A lone phenylalanine, set in a helix among polar and mostly basic residues, marked the site on the target, the control of nitrate reduction protein from Lederbergia (possibly a single domain of it). The binder was an 88-residue minibinder. Nothing was measured at the bench, so every structure and outcome here is a computed prediction.

Target sequence: MKERQAKYQTEVNQLKDRYQFDLVSLALTQSVEDQFVLKWKYAAGNLNDRYKRITLYSGKGIAGIVFKTGKSLVIENIHKEIHGKDLFNYPIVMSESLQSIGAIPLWANHRVEGVLLVGYRNDQVITAPLIEQLQNEIAAVFQPFTGREMLPCE

Starting binder: SREDALDYLAALVAAFLADPPTPEELRALEEVMAARGVDEDEVFDRLLRRIARGEAQVYEGIDPAEFATDEGRRRFRERYRRELRRLR

Backbone model:
């Protein structure tokens, strides 16, 4: 438990420094009252600790969408692409003042077991090519996860 | 629009329910409310009604049933104002 926690925090920190993101956060699945929920467990570059109090029930929010679809998500400009009424579904965007985000499924054991969120707060933009690059690198950076489902005959 | 501004401000206040605002965050919120002509009670009413209807992300330790009534929402606003005075 301690060794795994230290490993994930180290990897999150290294990703932030390597790619110069403003925020990197890792959500992991957790069982609560016979339901799977997602919790933001690790973060680097966070402005506060509000992310720790977010629980995503019924697969809601950015992490919930990625968890359900198994596919990455990119929002290049939060203010242009997200209606104000829908911001209630994105508490980490509000708590961390994010302007551009990418979210990547973390695959292990033939299922999505986590979600990696990356973001910028100012003029930099998370692009689909950047997220695709990061997705392909997950196996090298974030063991034991991969950024894509591993096919059985591979 | 004014409705969009209300929704944005309510979403921002929702983050403060997860962890209290700093004095700087509170001042910034108050400046935006004044600039947009939006009353604090309107922002809270928007947020608490959405929580009661299950239309907003629920933070740990919040019971949506508390906000189903006018009385519950009023009690929360009074508690919130009291806490804000302590931050100032």

The starting design had no reliable pose and served as the current lead. The first mutant, binder Gln57 to Glu, was predicted to bind more weakly. This loop edit replaced a neutral amide with an acid, but neither version docked reliably, so contacts could not explain the decline.

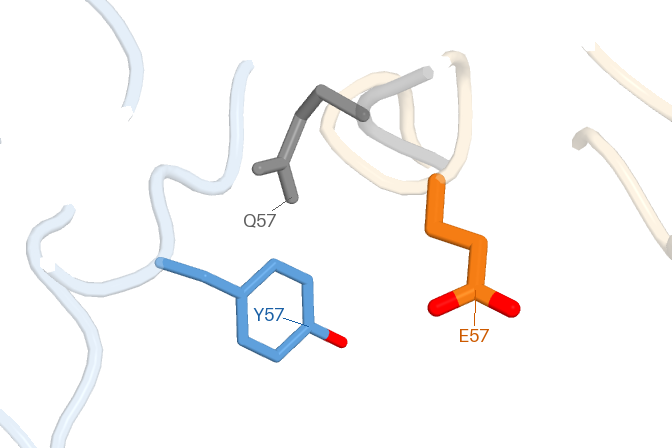
Gln57 to Glu near target Tyr57, with the old binder laid onto the new pose, the old side chain gray, the new one orange and the target blue. These views use one predicted model apiece and draw its polar contacts as dashes; a bond that most other predictions lack is treated as absent in the text.

Ala10 to Gly, Leu12 to Thr and Ala14 to Leu together gave tighter predicted binding. A pose emerged in which these helix 1 residues lay at the fringe of a hydrophobic patch, Gly10 and Leu14 grazing target Phe88 and Thr12 grazing target Met94. Such faint contacts singled out no edit, and all three were carried forward.

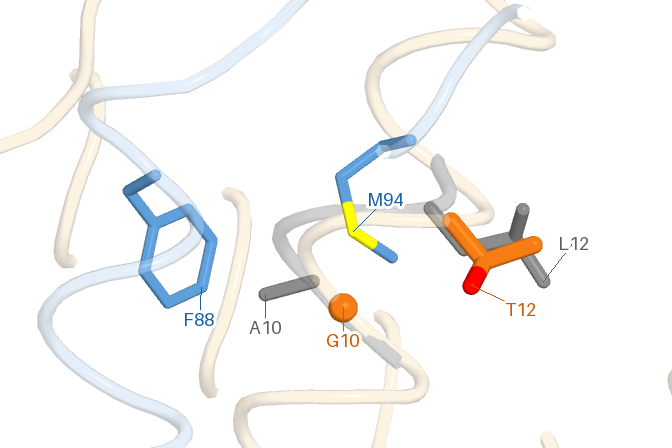
Leu12 to Thr and Ala10 to Gly, with target Phe88 and Met94.

A mutant combining Pro21 to Glu, Leu47 to Gly and Arg50 to Glu was predicted to bind far more weakly. In helix 3, binder Leu47 had rested on target Phe88, and binder Arg50 on target Lys85 and Phe88, while loop residue Pro21 had brushed the target's own Arg50. The pose was lost, perhaps partly because glycine left no side chain to cover the aromatic ring.

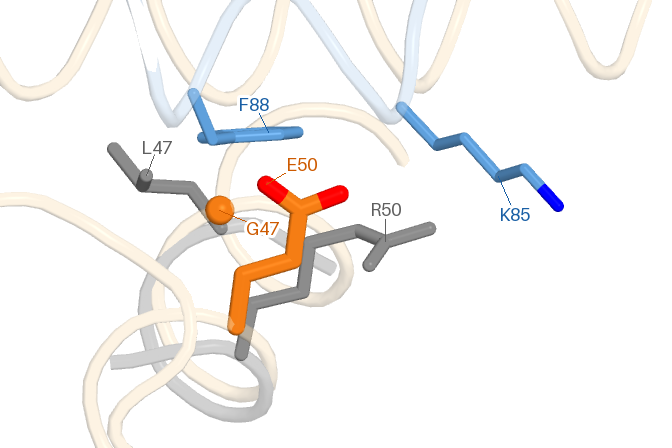
Arg50 to Glu and Leu47 to Gly laid onto the earlier pose, with target Lys85 and Phe88.

With Asp4 to Glu, Glu31 to Ala, Val58 to Leu and Tyr80 to Trp, the binder was predicted to bind more tightly. Position 4 skimmed target His83 and Gly84 before and after, and the other three made no lasting contact. Elsewhere, binder Tyr59 gained packing on target Ser95, and binder Tyr8 lost a hydrogen bond to target His79. The benefit may have been indirect, and all four edits entered the current lead.

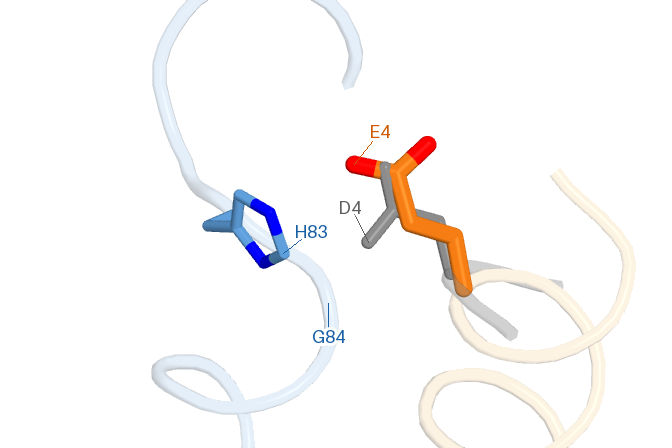
Asp4 to Glu, with target His83 and Gly84.

Glu4 to Gln, Phe16 to Val, Arg50 to Trp and Glu60 to Lys made predicted binding much weaker. Binder Glu60, in a loop, had formed a salt bridge with target Lys39 and hydrogen bonds with target Arg53 and Thr55, so a lysine there plausibly met repulsion. Binder Phe16 had also lain against target Arg50, and binder Arg50 against target Phe88. No dependable pose survived, and the causes could not be separated.

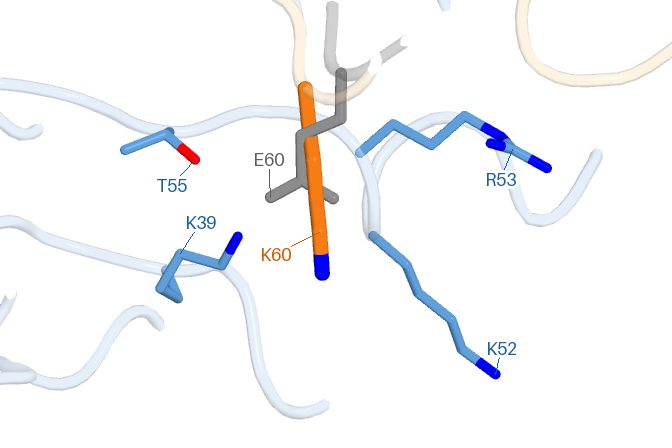
Glu60 to Lys, with target Lys39, Lys52, Arg53 and Thr55.

The single edit Glu55 to Ile was predicted to bind far more weakly. This loop residue had only grazed target Phe88, which did not explain the loss of the pose. A branched, nonpolar side chain may have disturbed the loop that presented binder residues 56 to 60.

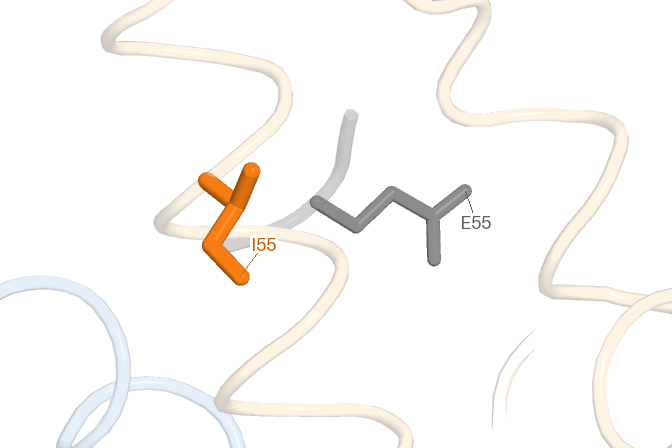
Glu55 to Ile laid onto the earlier pose, with no target residue close enough to draw.

For Asp19 to Tyr, predicted binding was also much weaker. The loop aspartate had packed against target Arg50 and hydrogen-bonded to it through the binder backbone. A small acid probably suited this basic surface better than a bulky neutral ring, with which the binder no longer docked reliably.

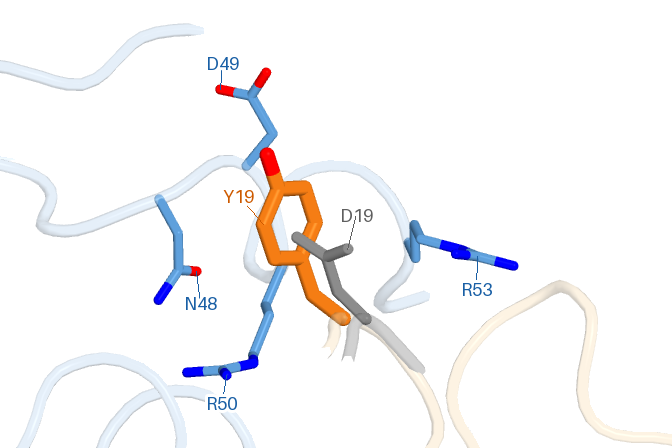
Asp19 to Tyr, with target Asn48, Asp49, Arg50 and Arg53.

The next mutant carried Ala56 to Leu, Leu58 to Lys and Glu60 to Asp, and it was predicted to bind far more weakly. Ala56 had sat against target Phe88, where leucine may have been too large. Leu58 had no steady partner, and Asp60 preserved the charge that had paired with target Lys39. With the pose gone, no one edit could be blamed.

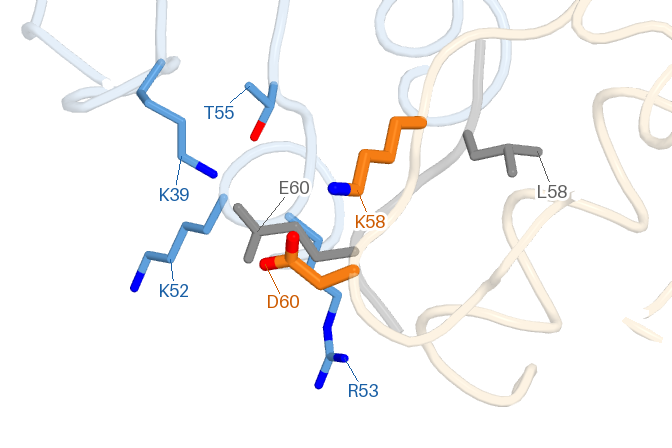
Glu60 to Asp and Leu58 to Lys, with target Lys39, Lys52, Arg53 and Thr55.

Glu4 to Asp, Ala11 to Asn, Gln57 to Ser and Thr69 to Ser yielded much weaker predicted binding. Ala11 had nestled among target Leu87, Phe88 and Met94, an unlikely home for a polar amide. Gln57 had hydrogen-bonded to the backbone of target Thr55 and Phe88 and packed on target Leu56, Asn89 and Pro91, a span serine could hardly cover. Either edit might have cost the pose, whereas positions 4 and 69 had made little or no contact.

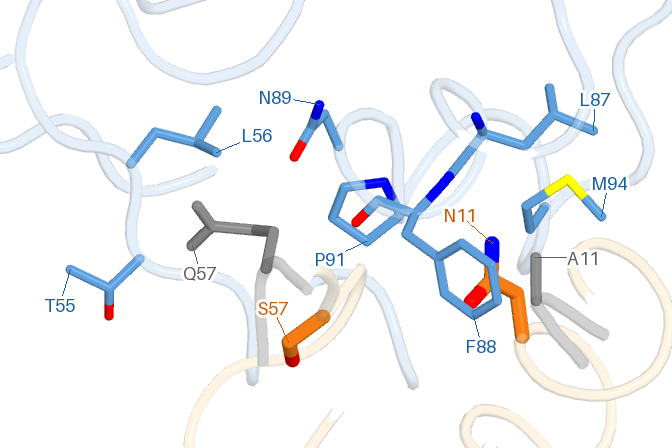
Gln57 to Ser and Ala11 to Asn laid onto the earlier pose, with target Thr55, Leu56, Leu87, Phe88, Pro91 and Met94.

Glu25 to Gln alone was predicted to bind far more weakly. The helix 2 glutamate had formed a salt bridge with target Arg50. Glutamine has nearly the same shape but no charge, so the loss of a reliable pose suggested that the charge pair was an anchor.

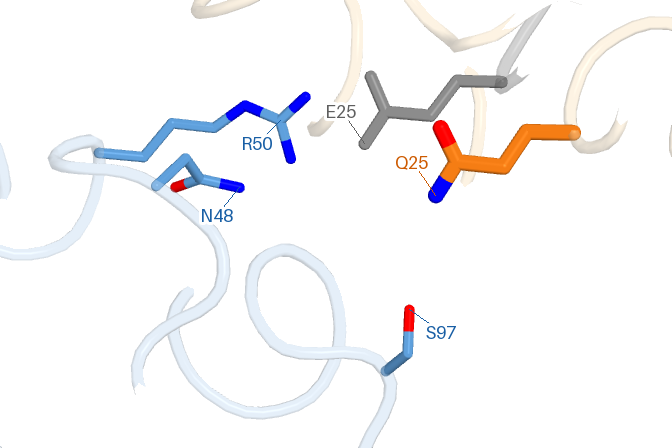
Glu25 to Gln, with target Asn48, Arg50 and Ser97.

When Tyr8 to Val, Tyr59 to Leu and Glu60 to Trp were combined, predicted binding became much weaker. Tyr8 had covered target His79, Leu87 and Met94. Tyr59 had lain across target Arg53, Ile54, Pro91 and Ser95, hydrogen-bonding to the Pro91 backbone. The mutant gave up both broad rings and the acid facing target Lys39, and any of these losses could have unsettled the pose.

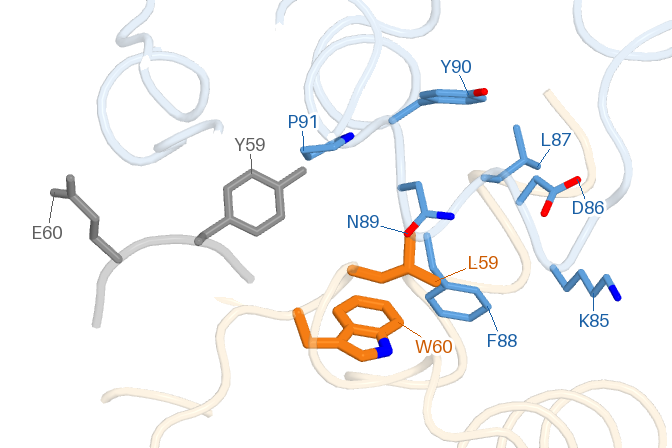
Tyr59 to Leu and Glu60 to Trp laid onto the earlier pose, with target residues Lys85 to Pro91.

Tyr8 to Glu, Ala11 to Ile, Ala18 to Phe and Arg50 to Leu made a mutant predicted to bind far more weakly. Glu8 brought charge to the patch around target Leu87 and Met94, and Ile11 may have crowded it. Ala18 had made a backbone hydrogen bond to target Arg53, and binder Arg50 had lain on target Lys85 and Phe88. Docking became unreliable, leaving each edit's share unknown.

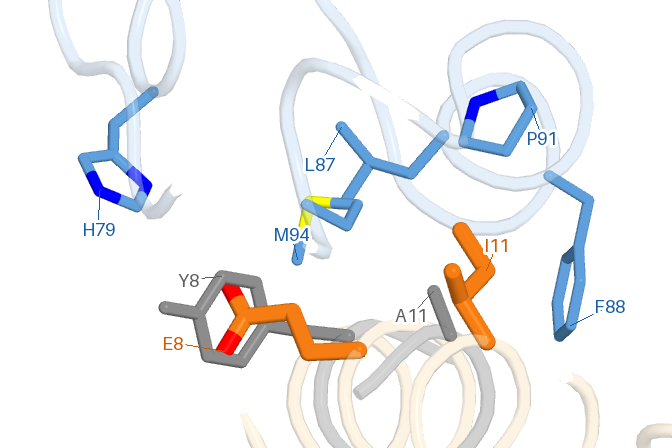
Ala11 to Ile and Tyr8 to Glu, with target His79, Leu87, Phe88, Pro91 and Met94.

The combination of Pro20 to Arg, Leu47 to Pro and Arg50 to Gln was predicted to bind more weakly. Arg20 kept the backbone hydrogen bond to target Arg50, and Pro47 and Gln50 still met target Phe88, though Gln50 missed target Lys85. Binder Tyr59 also lost target Ser95, and binder Glu60 lost its bond to target Thr55. A proline within helix 3 may have shifted the fit.

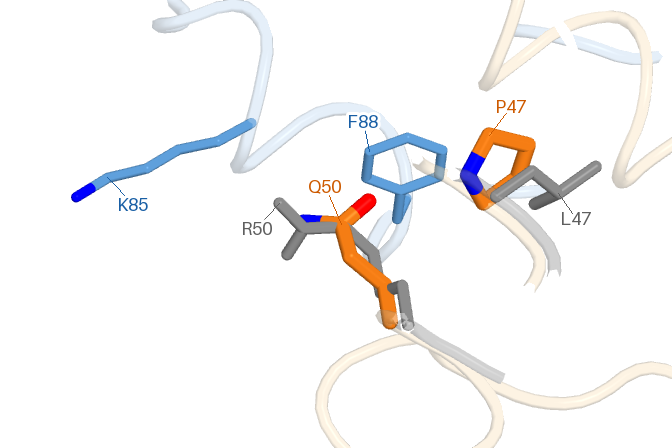
Arg50 to Gln and Leu47 to Pro, with target Lys85 and Phe88.

Binder Arg53 to Ala was predicted to bind far more tightly. Neither side chain at this helix 3 position touched the target steadily, although binder Asp19 gained a salt bridge with target Arg53. Removing a positive charge may have suited the basic site or let the binder settle differently. This mutant became the current lead.

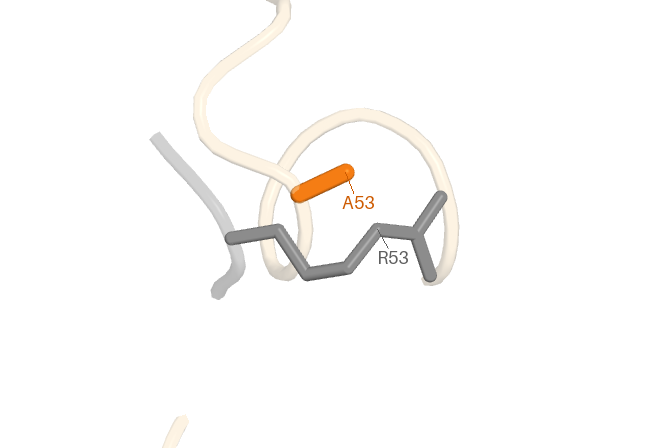
Arg53 to Ala, with no target residue close enough to draw.

Thr12 to His, Ala34 to Arg, Glu60 to Asp and Asp70 to Glu left predicted binding about the same. His12 packed more fully on target Met94, while positions 34 and 70 stayed out of contact and binder Tyr59 traded target Ser95 for target Arg50. Asp60 retained the links to target Lys39, Arg53 and Thr55, suggesting that either acid could serve here. The edits were not kept.

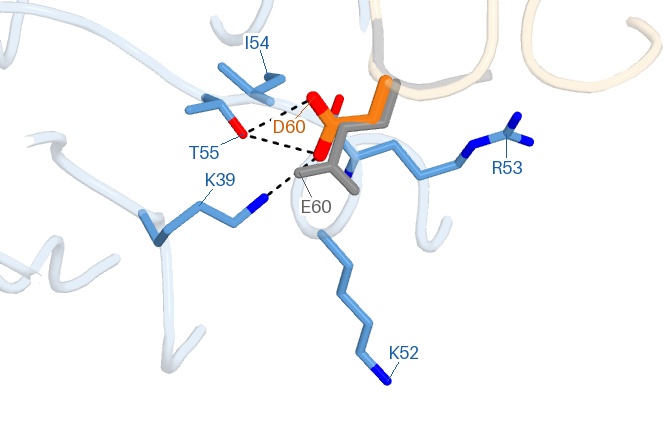
Glu60 to Asp, with target Lys39, Lys52, Arg53, Ile54 and Thr55.

Arg46 to Thr was predicted to bind about as tightly as the current lead and was not kept. This helix 3 position had no steady target partner in either form. The bridge from binder Asp19 to target Arg53 disappeared without evident cost, so it probably did not account for the earlier gain from Ala53. Nor did removing just any arginine help.

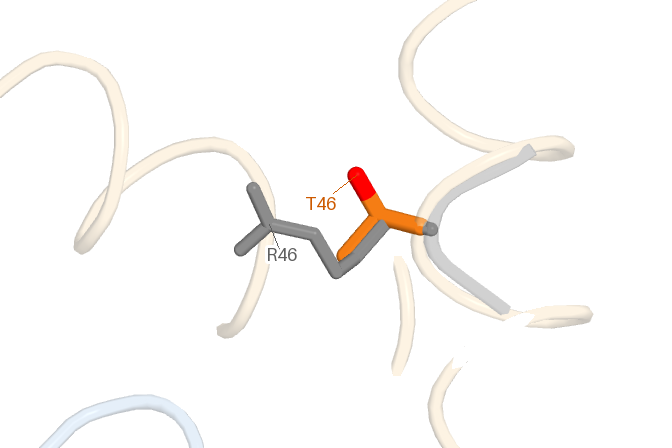
Arg46 to Thr, with no target residue close enough to draw.

The best design was therefore the Ala53 mutant, which also carried Glu4, Gly10, Thr12, Leu14, Ala31, Leu58 and Trp80. It had a confident modelled interface and was predicted to bind far more tightly than the start.

Final binder: SREEALDYLGATVLAFLADPPTPEELRALEAVMAARGVDEDEVFDRLLRRIAAGEAQLYEGIDPAEFATDEGRRRFRERWRRELRRLR

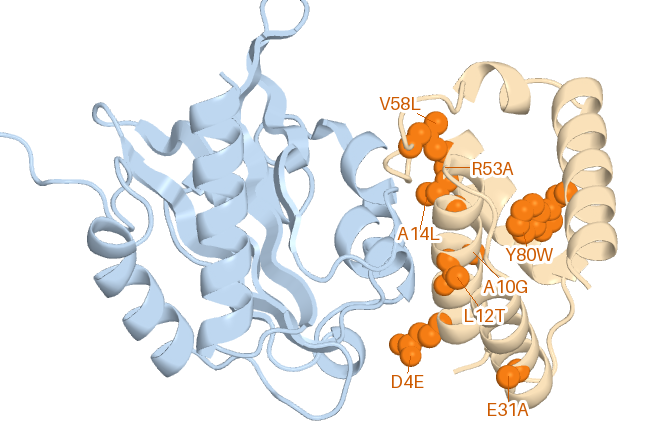
The final complex, with the target pale blue, the binder pale orange and the side chains that differ from the start as orange spheres.

Overall, the predictions favored nonpolar cover over target Leu87, Phe88 and Met94, supplied by aromatic Tyr8, small Ala11 and Ala56, and Leu47, with binder Asp7 and Arg50 also against Phe88. They favored acids toward the target's basic residues: binder Asp19 and Glu25 at target Arg50, and Glu or Asp at binder position 60 for target Lys39. Binder Gln57 and Tyr59 added packing and hydrogen bonds around target Phe88 and Pro91, and alanine was preferred to arginine at binder position 53. The clearest changes to avoid were neutralizing Glu25, putting a bulky ring at 19 and placing isoleucine at 55. Enlarging the interface alanines or shrinking the tyrosines also looked unfavorable, though these edits were only tried in combination with others.